# Mutating a nanobody against an HMA domain-containing protein

The target was an HMA domain-containing protein from Bacillota, possibly a single domain of it: MVQVTLEIDGMMCGMCEAHVGDAIRKQLPEARKVSASAGKGEVRFLLENELPKPMLEHELHRAIDPLGYRLLSVAIGEPEVKKGFFHFGA

The starting binder was a 124-residue nanobody (VHH): QVQLQESGGGLVQTGGSLRLSCKASGRTDNIYLMAWSRQAPGKQREFVASIQFSDDTRYYSGSVKGRFTVSRDNAKETVYLQMNDLKPEDSAVYYCAAYKLLNEDLPWDMKEYWGRGTQVTVSS

Structure prediction before any mutation:
Amino acid sequence: MVQVTLEIDGMMCGMCEAHVGDAIRKQLPEARKVSASAGKGEVRFLLENELPKPMLEHELHRAIDPLGYRLLSVAIGEPEVKKGFFHFGA
Amino acid sequence: QVQLQESGGGLVQTGGSLRLSCKASGRTDNIYLMAWSRQAPGKQREFVASIQFSDDTRYYSGSVKGRFTVSRDNAKETVYLQMNDLKPEDSAVYYCAAYKLLNEDLPWDMKEYWGRGTQVTVSS
């Protein structure tokens, strides 16, 4: 499982967050926990299986570019975990 | 227009091997990468492996890494998937895809082409 982090320019309001989130879920049905922040210009989501970055960028541009925003970067990494926290399953 | 033809599927025992082939024909210039994906009944299609044509960089999903190898022919128009140590969960229709650049100034702007698929069945 990997985390994908997008930097997006032009996402200025809460409706923009919903539109971007919906477009990503439609284009990438396997995306999970899609979270968009207009204030940060950032979108995050999880993928079970890592895609090659060129293929992922291709899909993301197809989802985002029609909305009129600019996809500035795509980063693939380990899912963010609660560092410094001791959490045991409840 | 790119046409893709998969072959090499069939029935194999657990632990066995198969080699899939994908032949690309038509307008094959500017193919950036070719990939294998698979779809089992009732599941979403998932990425398996790819090979980037510029430098032969290979990518594998975690579920097949170490067991599957993607390669291409020196003729540059056929891609292979060598599948070793096959498991029942590898049973699926395997699809070949080609990603062709539309615009060299926008390297992510690609046209995708898909084959009709070839069935792989791994018995217990």

The site comprised the target's helical residues P54, M55, E57, H58, E59, H61 and R62, along with its loop residues E30, N49, E50, L51 and P52. Residues are numbered sequentially along each chain, not by an antibody scheme. All structures and binding effects described here came from computation, with nothing measured.

At the start, the binder's L33, A35, F47 and Y99 gathered around target M55. Binder F47 also touched target L51 and P52, binder Y59 lay on P52, and binder Y32 on P54. From CDR3, W108, M110 and E112 all met the target's H58. Each round mutated the template, meaning the best design up to that point, and was compared with it.

## Round 1: L33→G + Y59→H

This pair gave a large predicted loss, and the template was kept. Binder L33 in CDR1 had packed on target M55, and Y59 in CDR2 on target P52, but the variant could not be placed on the target with confidence. Glycine removes a hydrophobic side chain and loosens the backbone, while histidine is a smaller, more polar ring than tyrosine. Either could have been responsible.

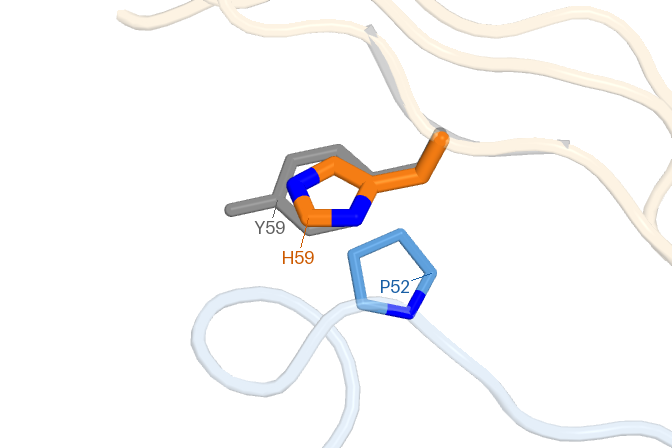
Y59→H near target P52, with the variant laid onto the template's pose, the old side chain in gray, the new one in orange and target residues in blue. The close-ups each come from a single predicted structure, whose polar contacts are dashed; a bond that most other predictions lack is treated as absent in the text.

## Round 2: E112→L

Predicted affinity decreased sharply, so the mutation was dropped. The binder's E112, in CDR3, had hydrogen-bonded to target H58 while sitting near the like-charged E59. With leucine, no reliable pose emerged. A leucine side chain cannot hydrogen-bond, which suggested that the link to H58 was worth more than relief from the charge repulsion.

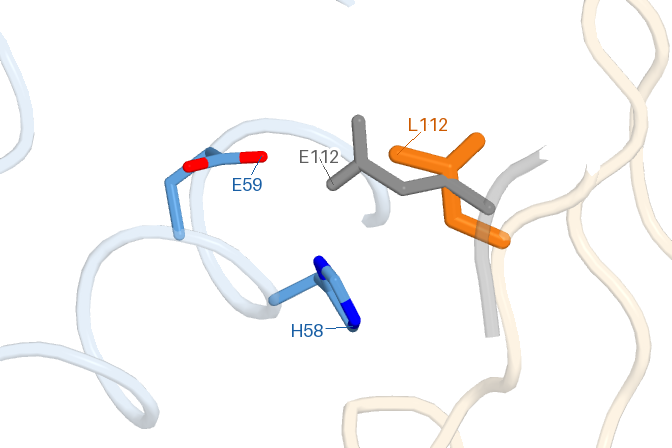
E112→L beside target H58 and E59.

## Round 3: Y32→P

The result was a predicted gain, and P32 entered the template. Y32 in CDR1 had rested on target P54, whereas the proline made no lasting contact with the target. Binder P107 now packed on P54, and binder E46 came near the like-charged target E30. The benefit was probably indirect: proline may have stiffened CDR1, or removing the tyrosine ring may have let CDR3 settle against the helix.

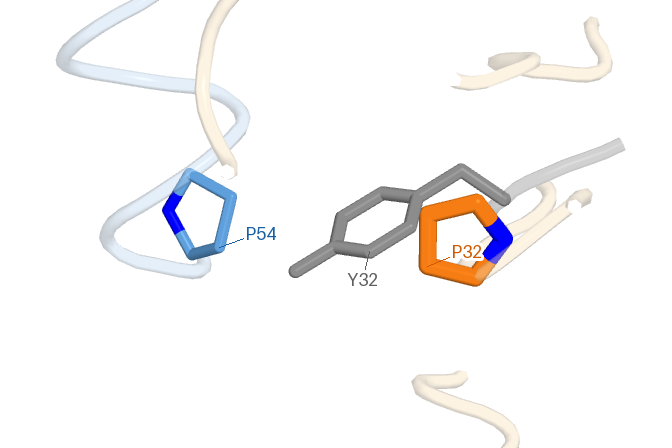
Y32→P near target P54.

## Round 4: S50→V + L102→I

Predicted affinity increased, and both mutations were carried forward. In CDR2, S50 had only grazed target P52, but valine packed against both P52 and M55. Binder L33 also reached P52, and the unfavorable approach of binder E46 to target E30 disappeared. Position 102 in CDR3 had no persistent target contact with either side chain. A small hydrophobic group suits a surface of proline and methionine, making valine the likelier contributor, although the two mutations were not separated.

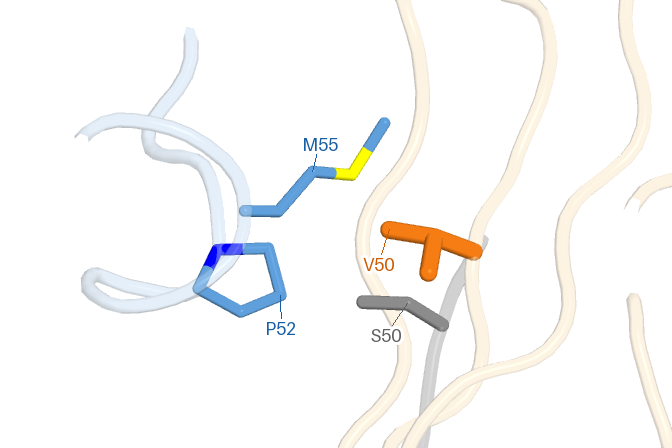
S50→V beside target P52 and M55.

## Round 5: P107→Q

Predicted affinity was essentially unchanged, and the template retained P107. Glutamine at this CDR3 position packed on target P54, as proline had. Its methylene groups can offer a modest nonpolar surface, so the contact did not seem to require the proline ring.

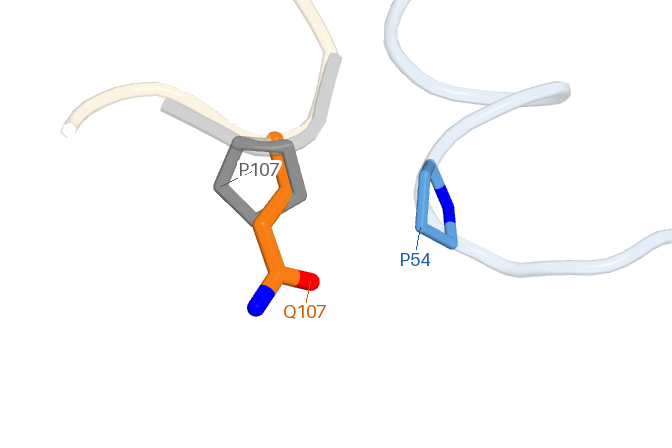
P107→Q beside target P54.

## Round 6: E112→L

On the updated template, this mutation produced a predicted loss and was set aside. By now binder E112 was packing on target H58 as well as hydrogen-bonding to it, and it formed a salt bridge with R62, still close to E59. Leucine merely brushed H58 and E59, and the backbone hydrogen bond from binder W108 to H58 was also lost. A purely nonpolar side chain appeared ill suited to this polar, charged stretch of helix.

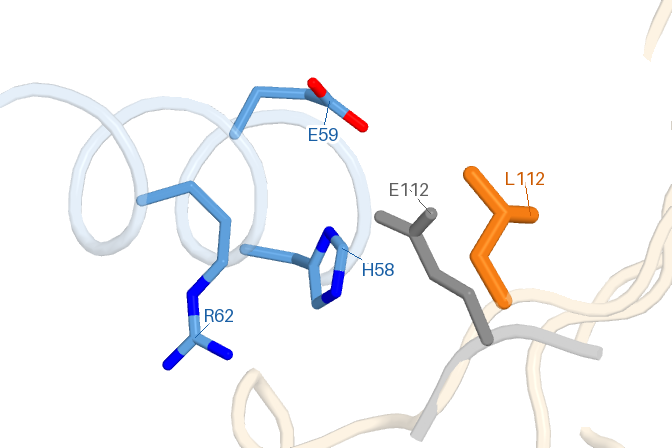
E112→L among target H58, E59 and R62.

## Round 7: W108→K

A large predicted loss followed, leaving the template as it was. W108 in CDR3 had lain against target E57 and H61, with its backbone hydrogen-bonded to H58. Lysine kept only the packing on H61, and neighboring binder P107 came off target P54. Although lysine could in principle pair with E57, no salt bridge appeared. The broad indole ring probably held this part of the loop in place as a thin, flexible chain could not.

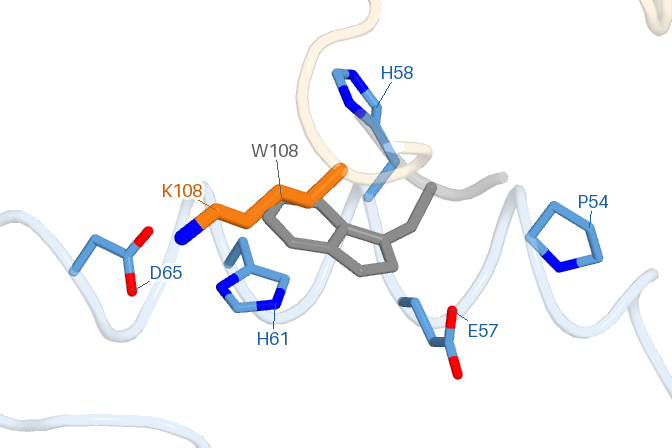
W108→K with target P54, E57, H58, H61 and D65.

## Round 8: E112→T

This substitution was neutral for predicted affinity and was not adopted. Threonine kept the hydrogen bond to target H58, but gave up the glutamate's packing on that residue and its salt bridge with R62. It also removed the negative charge near target E59. The lost attraction and lost repulsion may have roughly cancelled. Set beside leucine, this pointed to the hydrogen bond as more important than the charge.

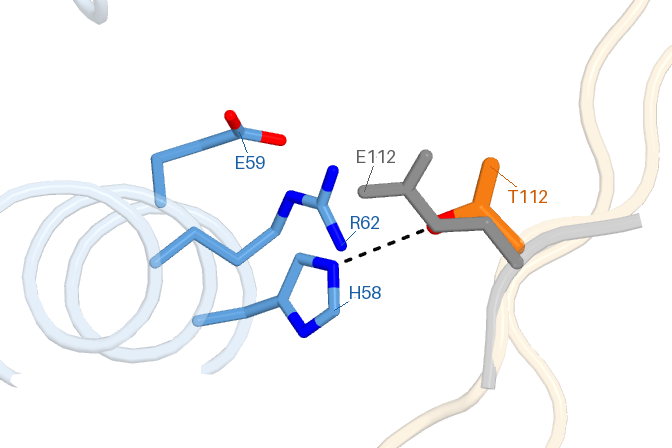
E112→T among target H58, E59 and R62.

## Round 9: Y59→F + Y99→R

Together these mutations caused a steep decrease in predicted affinity, and neither was kept. Binder Y59 had covered target E50, L51 and P52, while Y99 in CDR3 had packed on M55 and H58. The variant had no dependable binding pose. Phenylalanine removes only a hydroxyl, whereas arginine replaces an aromatic ring with a positive charge, but this round alone could not assign the loss.

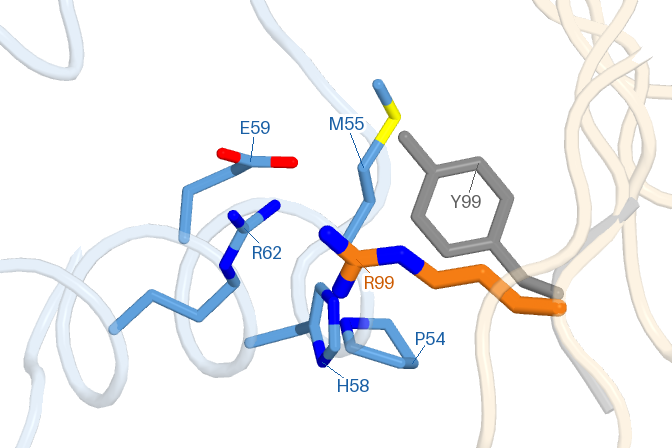
Y99→R laid onto the template's pose, with target P54, M55, H58, E59 and R62.

## Round 10: Y99→R

Alone, Y99→R also gave a large predicted loss and was discarded. Again the binder could not be positioned confidently. Arginine was therefore sufficient to account for the previous result, leaving the effect of Y59→F unknown. A flexible, charged side chain was probably a poor substitute for a ring lying against target M55 and H58, and it may also have been repelled by nearby R62.

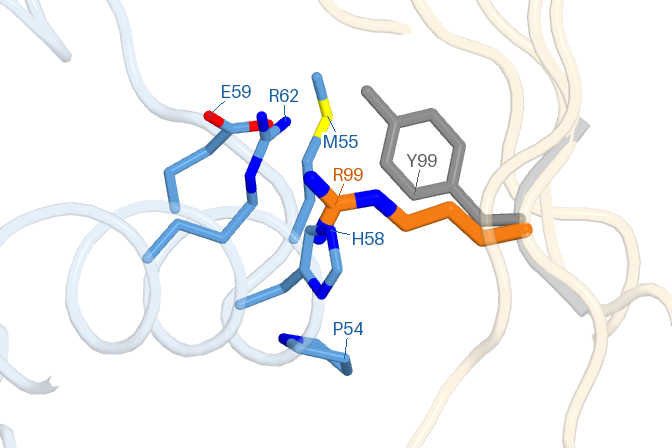
The single mutation Y99→R laid onto the template's pose, with target P54, M55, H58, E59 and R62.

## Round 11: P107→W

Predicted affinity fell steeply, and proline stayed. Tryptophan preserved the packing on target P54 and added both packing and a hydrogen bond to E57. Elsewhere, binder E46 again approached the like-charged target E30. The local contacts did not explain so large a loss. Since glutamine had been tolerated, the bulky ring may have strained the loop or shifted the binder.

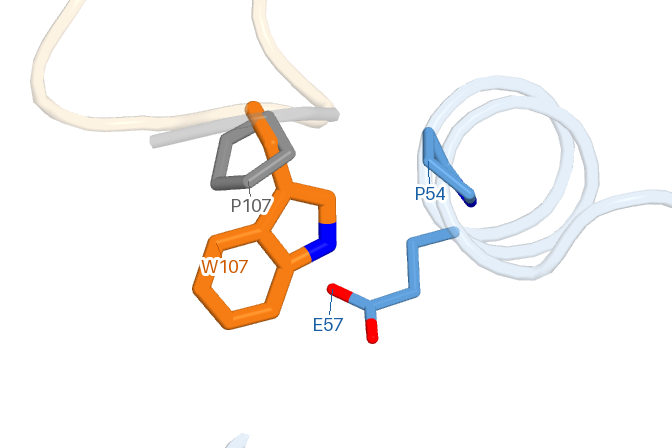
P107→W beside target P54 and E57.

## Round 12: Y99→H

The outcome was a large predicted loss, so Y99 remained. Histidine still packed on target M55 but no longer on H58. Binder E112 also lost its hydrogen bond to H58, and a new contact between binder F47 and target N49 did not compensate. Together with the arginine result, this suggested that the position needed a large, uncharged ring, both to reach H58 and to support the neighboring contacts.

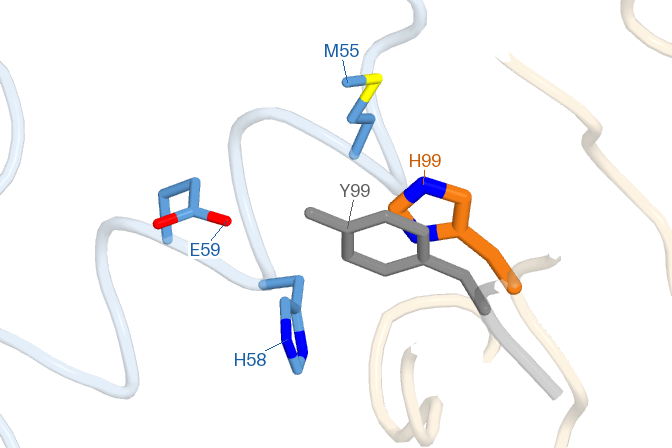
Y99→H with target M55, H58 and E59.

## Round 13: P107→L + E112→N

This combination brought a large decrease in predicted affinity and was not carried forward. Leucine still packed on target P54. Asparagine kept the packing and hydrogen bond to H58, while shedding both the R62 salt bridge and the repulsion from E59. Threonine had lost those same charge interactions without a predicted penalty, so the contacts offered no clear explanation, and neither mutation could be singled out.

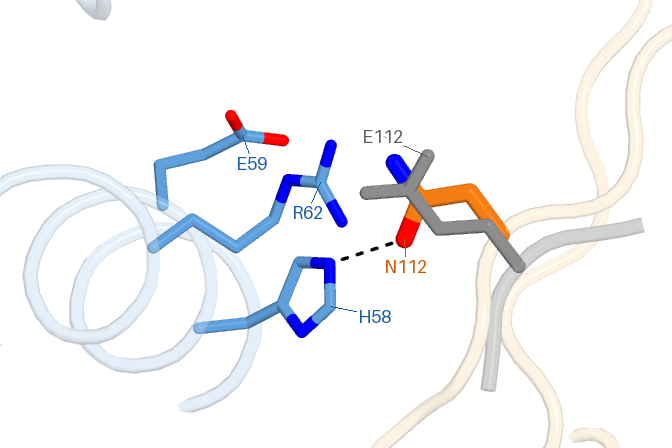
E112→N among target H58, E59 and R62.

## Round 14: Y59→A

Predicted affinity increased, and A59 became part of the template. The binder's tyrosine had spread across target E50, L51 and P52, whereas alanine touched only L51. Binder Q52, also in CDR2, now packed on target P52, while binder E112 stopped packing on H58 but kept its hydrogen bond. Removing the ring may have let CDR2 sit more comfortably against the target loop. The earlier histidine and phenylalanine variants had both retained a ring and carried a second mutation, so neither had tested this idea.

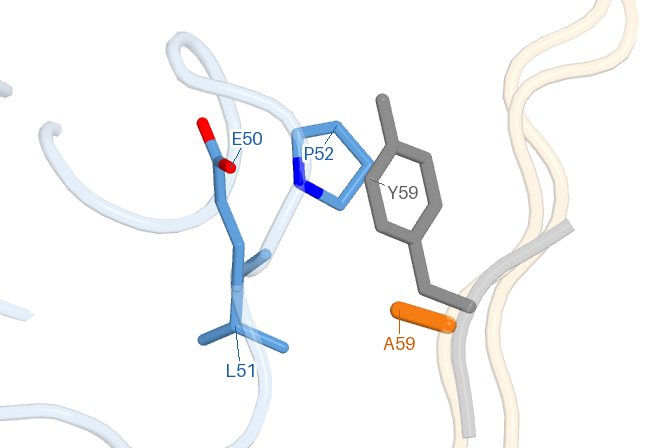
Y59→A beside target E50, L51 and P52.

## Round 15: E112→S

Serine gave a predicted loss, and the template kept E112. The glutamate's hydrogen bond to target H58 and salt bridge with R62 both vanished, along with its proximity to E59, leaving no stable target contact. Serine has a hydroxyl, as threonine does, but without the branching methyl it may have been less well oriented toward H58. Polarity alone seemed insufficient, although the two were tried on different templates.

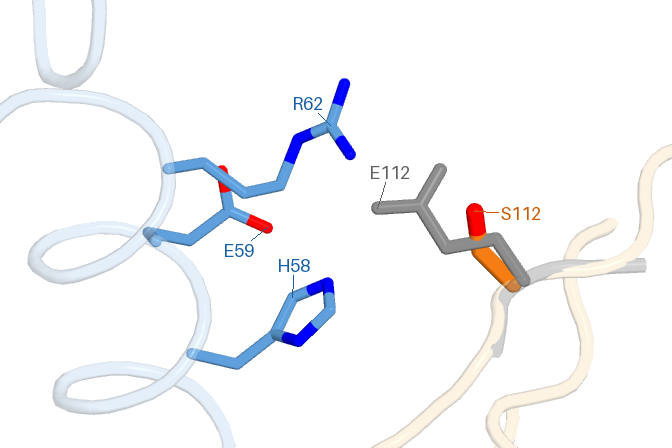
E112→S with target H58, E59 and R62.

## Round 16: M110→L

There was no appreciable change in predicted affinity, and methionine was retained. M110 in CDR3 had packed on target P54 and H58, while the shorter, branched leucine touched only H58. This suggested that hydrophobic cover of H58 was the position's main role, perhaps because binder P107 already lay on P54.

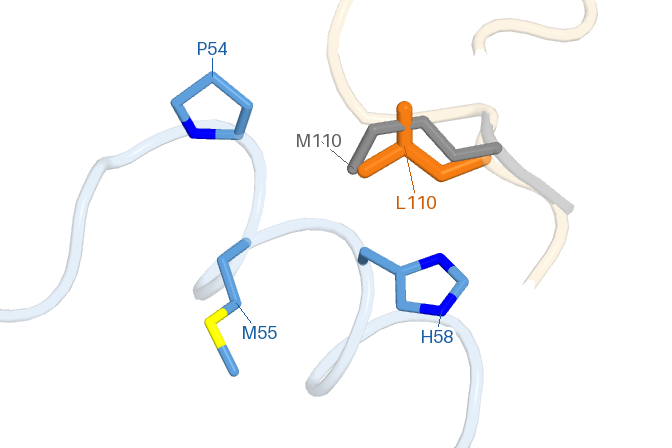
M110→L with target P54, M55 and H58.

## Round 17: V50→W + W108→T

The two mutations led to a large predicted loss, and the template stood. Binder V50 had packed on target P52 and M55, and W108 on E57, H58 and H61, with a backbone hydrogen bond to H58. No convincing pose was found for the variant. Tryptophan may have crowded the space that valine filled, and threonine could hardly cover the helix as the indole had. The latter would agree with the W108→K result, but the effects were not isolated.

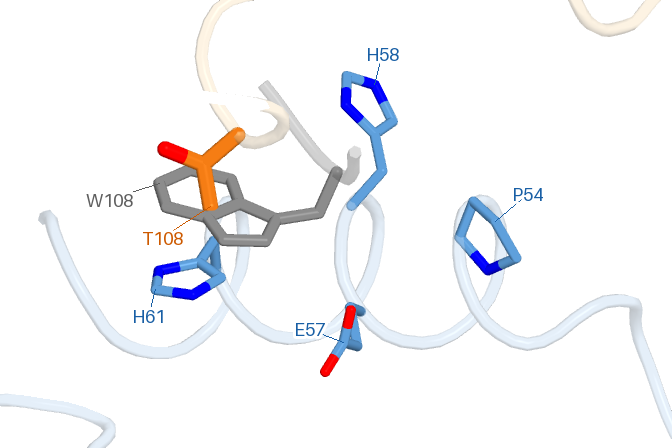
W108→T laid onto the template's pose, with target P54, E57, H58 and H61.

## The resulting design

The best design came from round 14 and carried Y32→P + S50→V + Y59→A + L102→I: QVQLQESGGGLVQTGGSLRLSCKASGRTDNIPLMAWSRQAPGKQREFVAVIQFSDDTRAYSGSVKGRFTVSRDNAKETVYLQMNDLKPEDSAVYYCAAYKLINEDLPWDMKEYWGRGTQVTVSS

It showed a large predicted gain over the start, with a confidently modelled interface. The framework contributed alongside the CDRs: binder F47 packed on target L51 and M55, the backbone of binder G62 hydrogen-bonded to target E30, and binder K65 hydrogen-bonded to target N49.

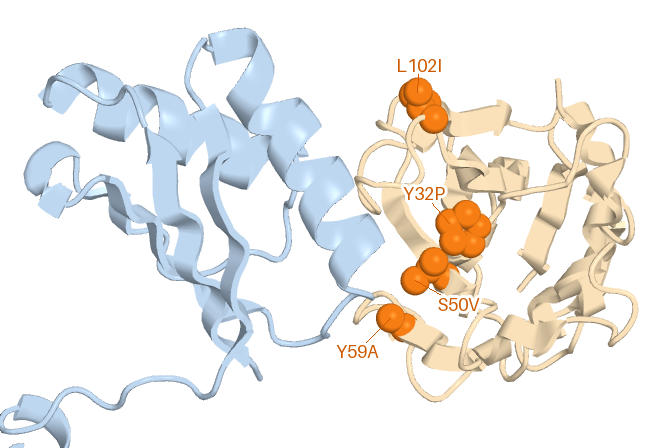
The whole final complex, with the target in pale blue, the binder in pale orange and the side chains that differ from the start as orange spheres.

## What this target wants from a binder

The predictions favor close aromatic and hydrophobic packing around target H58. That means a large, uncharged ring at binder position 99, tryptophan at 108 spanning E57, H58 and H61, and methionine or leucine at 110. Position 112 does best with a side chain that holds a hydrogen bond to H58, either glutamate, which also pairs with R62, or threonine.

Over target L51, P52 and M55, the predictions favor a nonpolar surface formed by binder L33, F47 and V50, with a small alanine at 59. They also favor proline over tyrosine at 32, with target P54 covered from position 107 by proline or glutamine.

The substitutions to avoid, by these predictions, are arginine or histidine at 99, lysine at 108, leucine or serine at 112, and tryptophan at 107. Extra contacts did not guarantee higher predicted affinity, and trimming a tyrosine at 32 or 59 raised it as other binder residues took over the packing.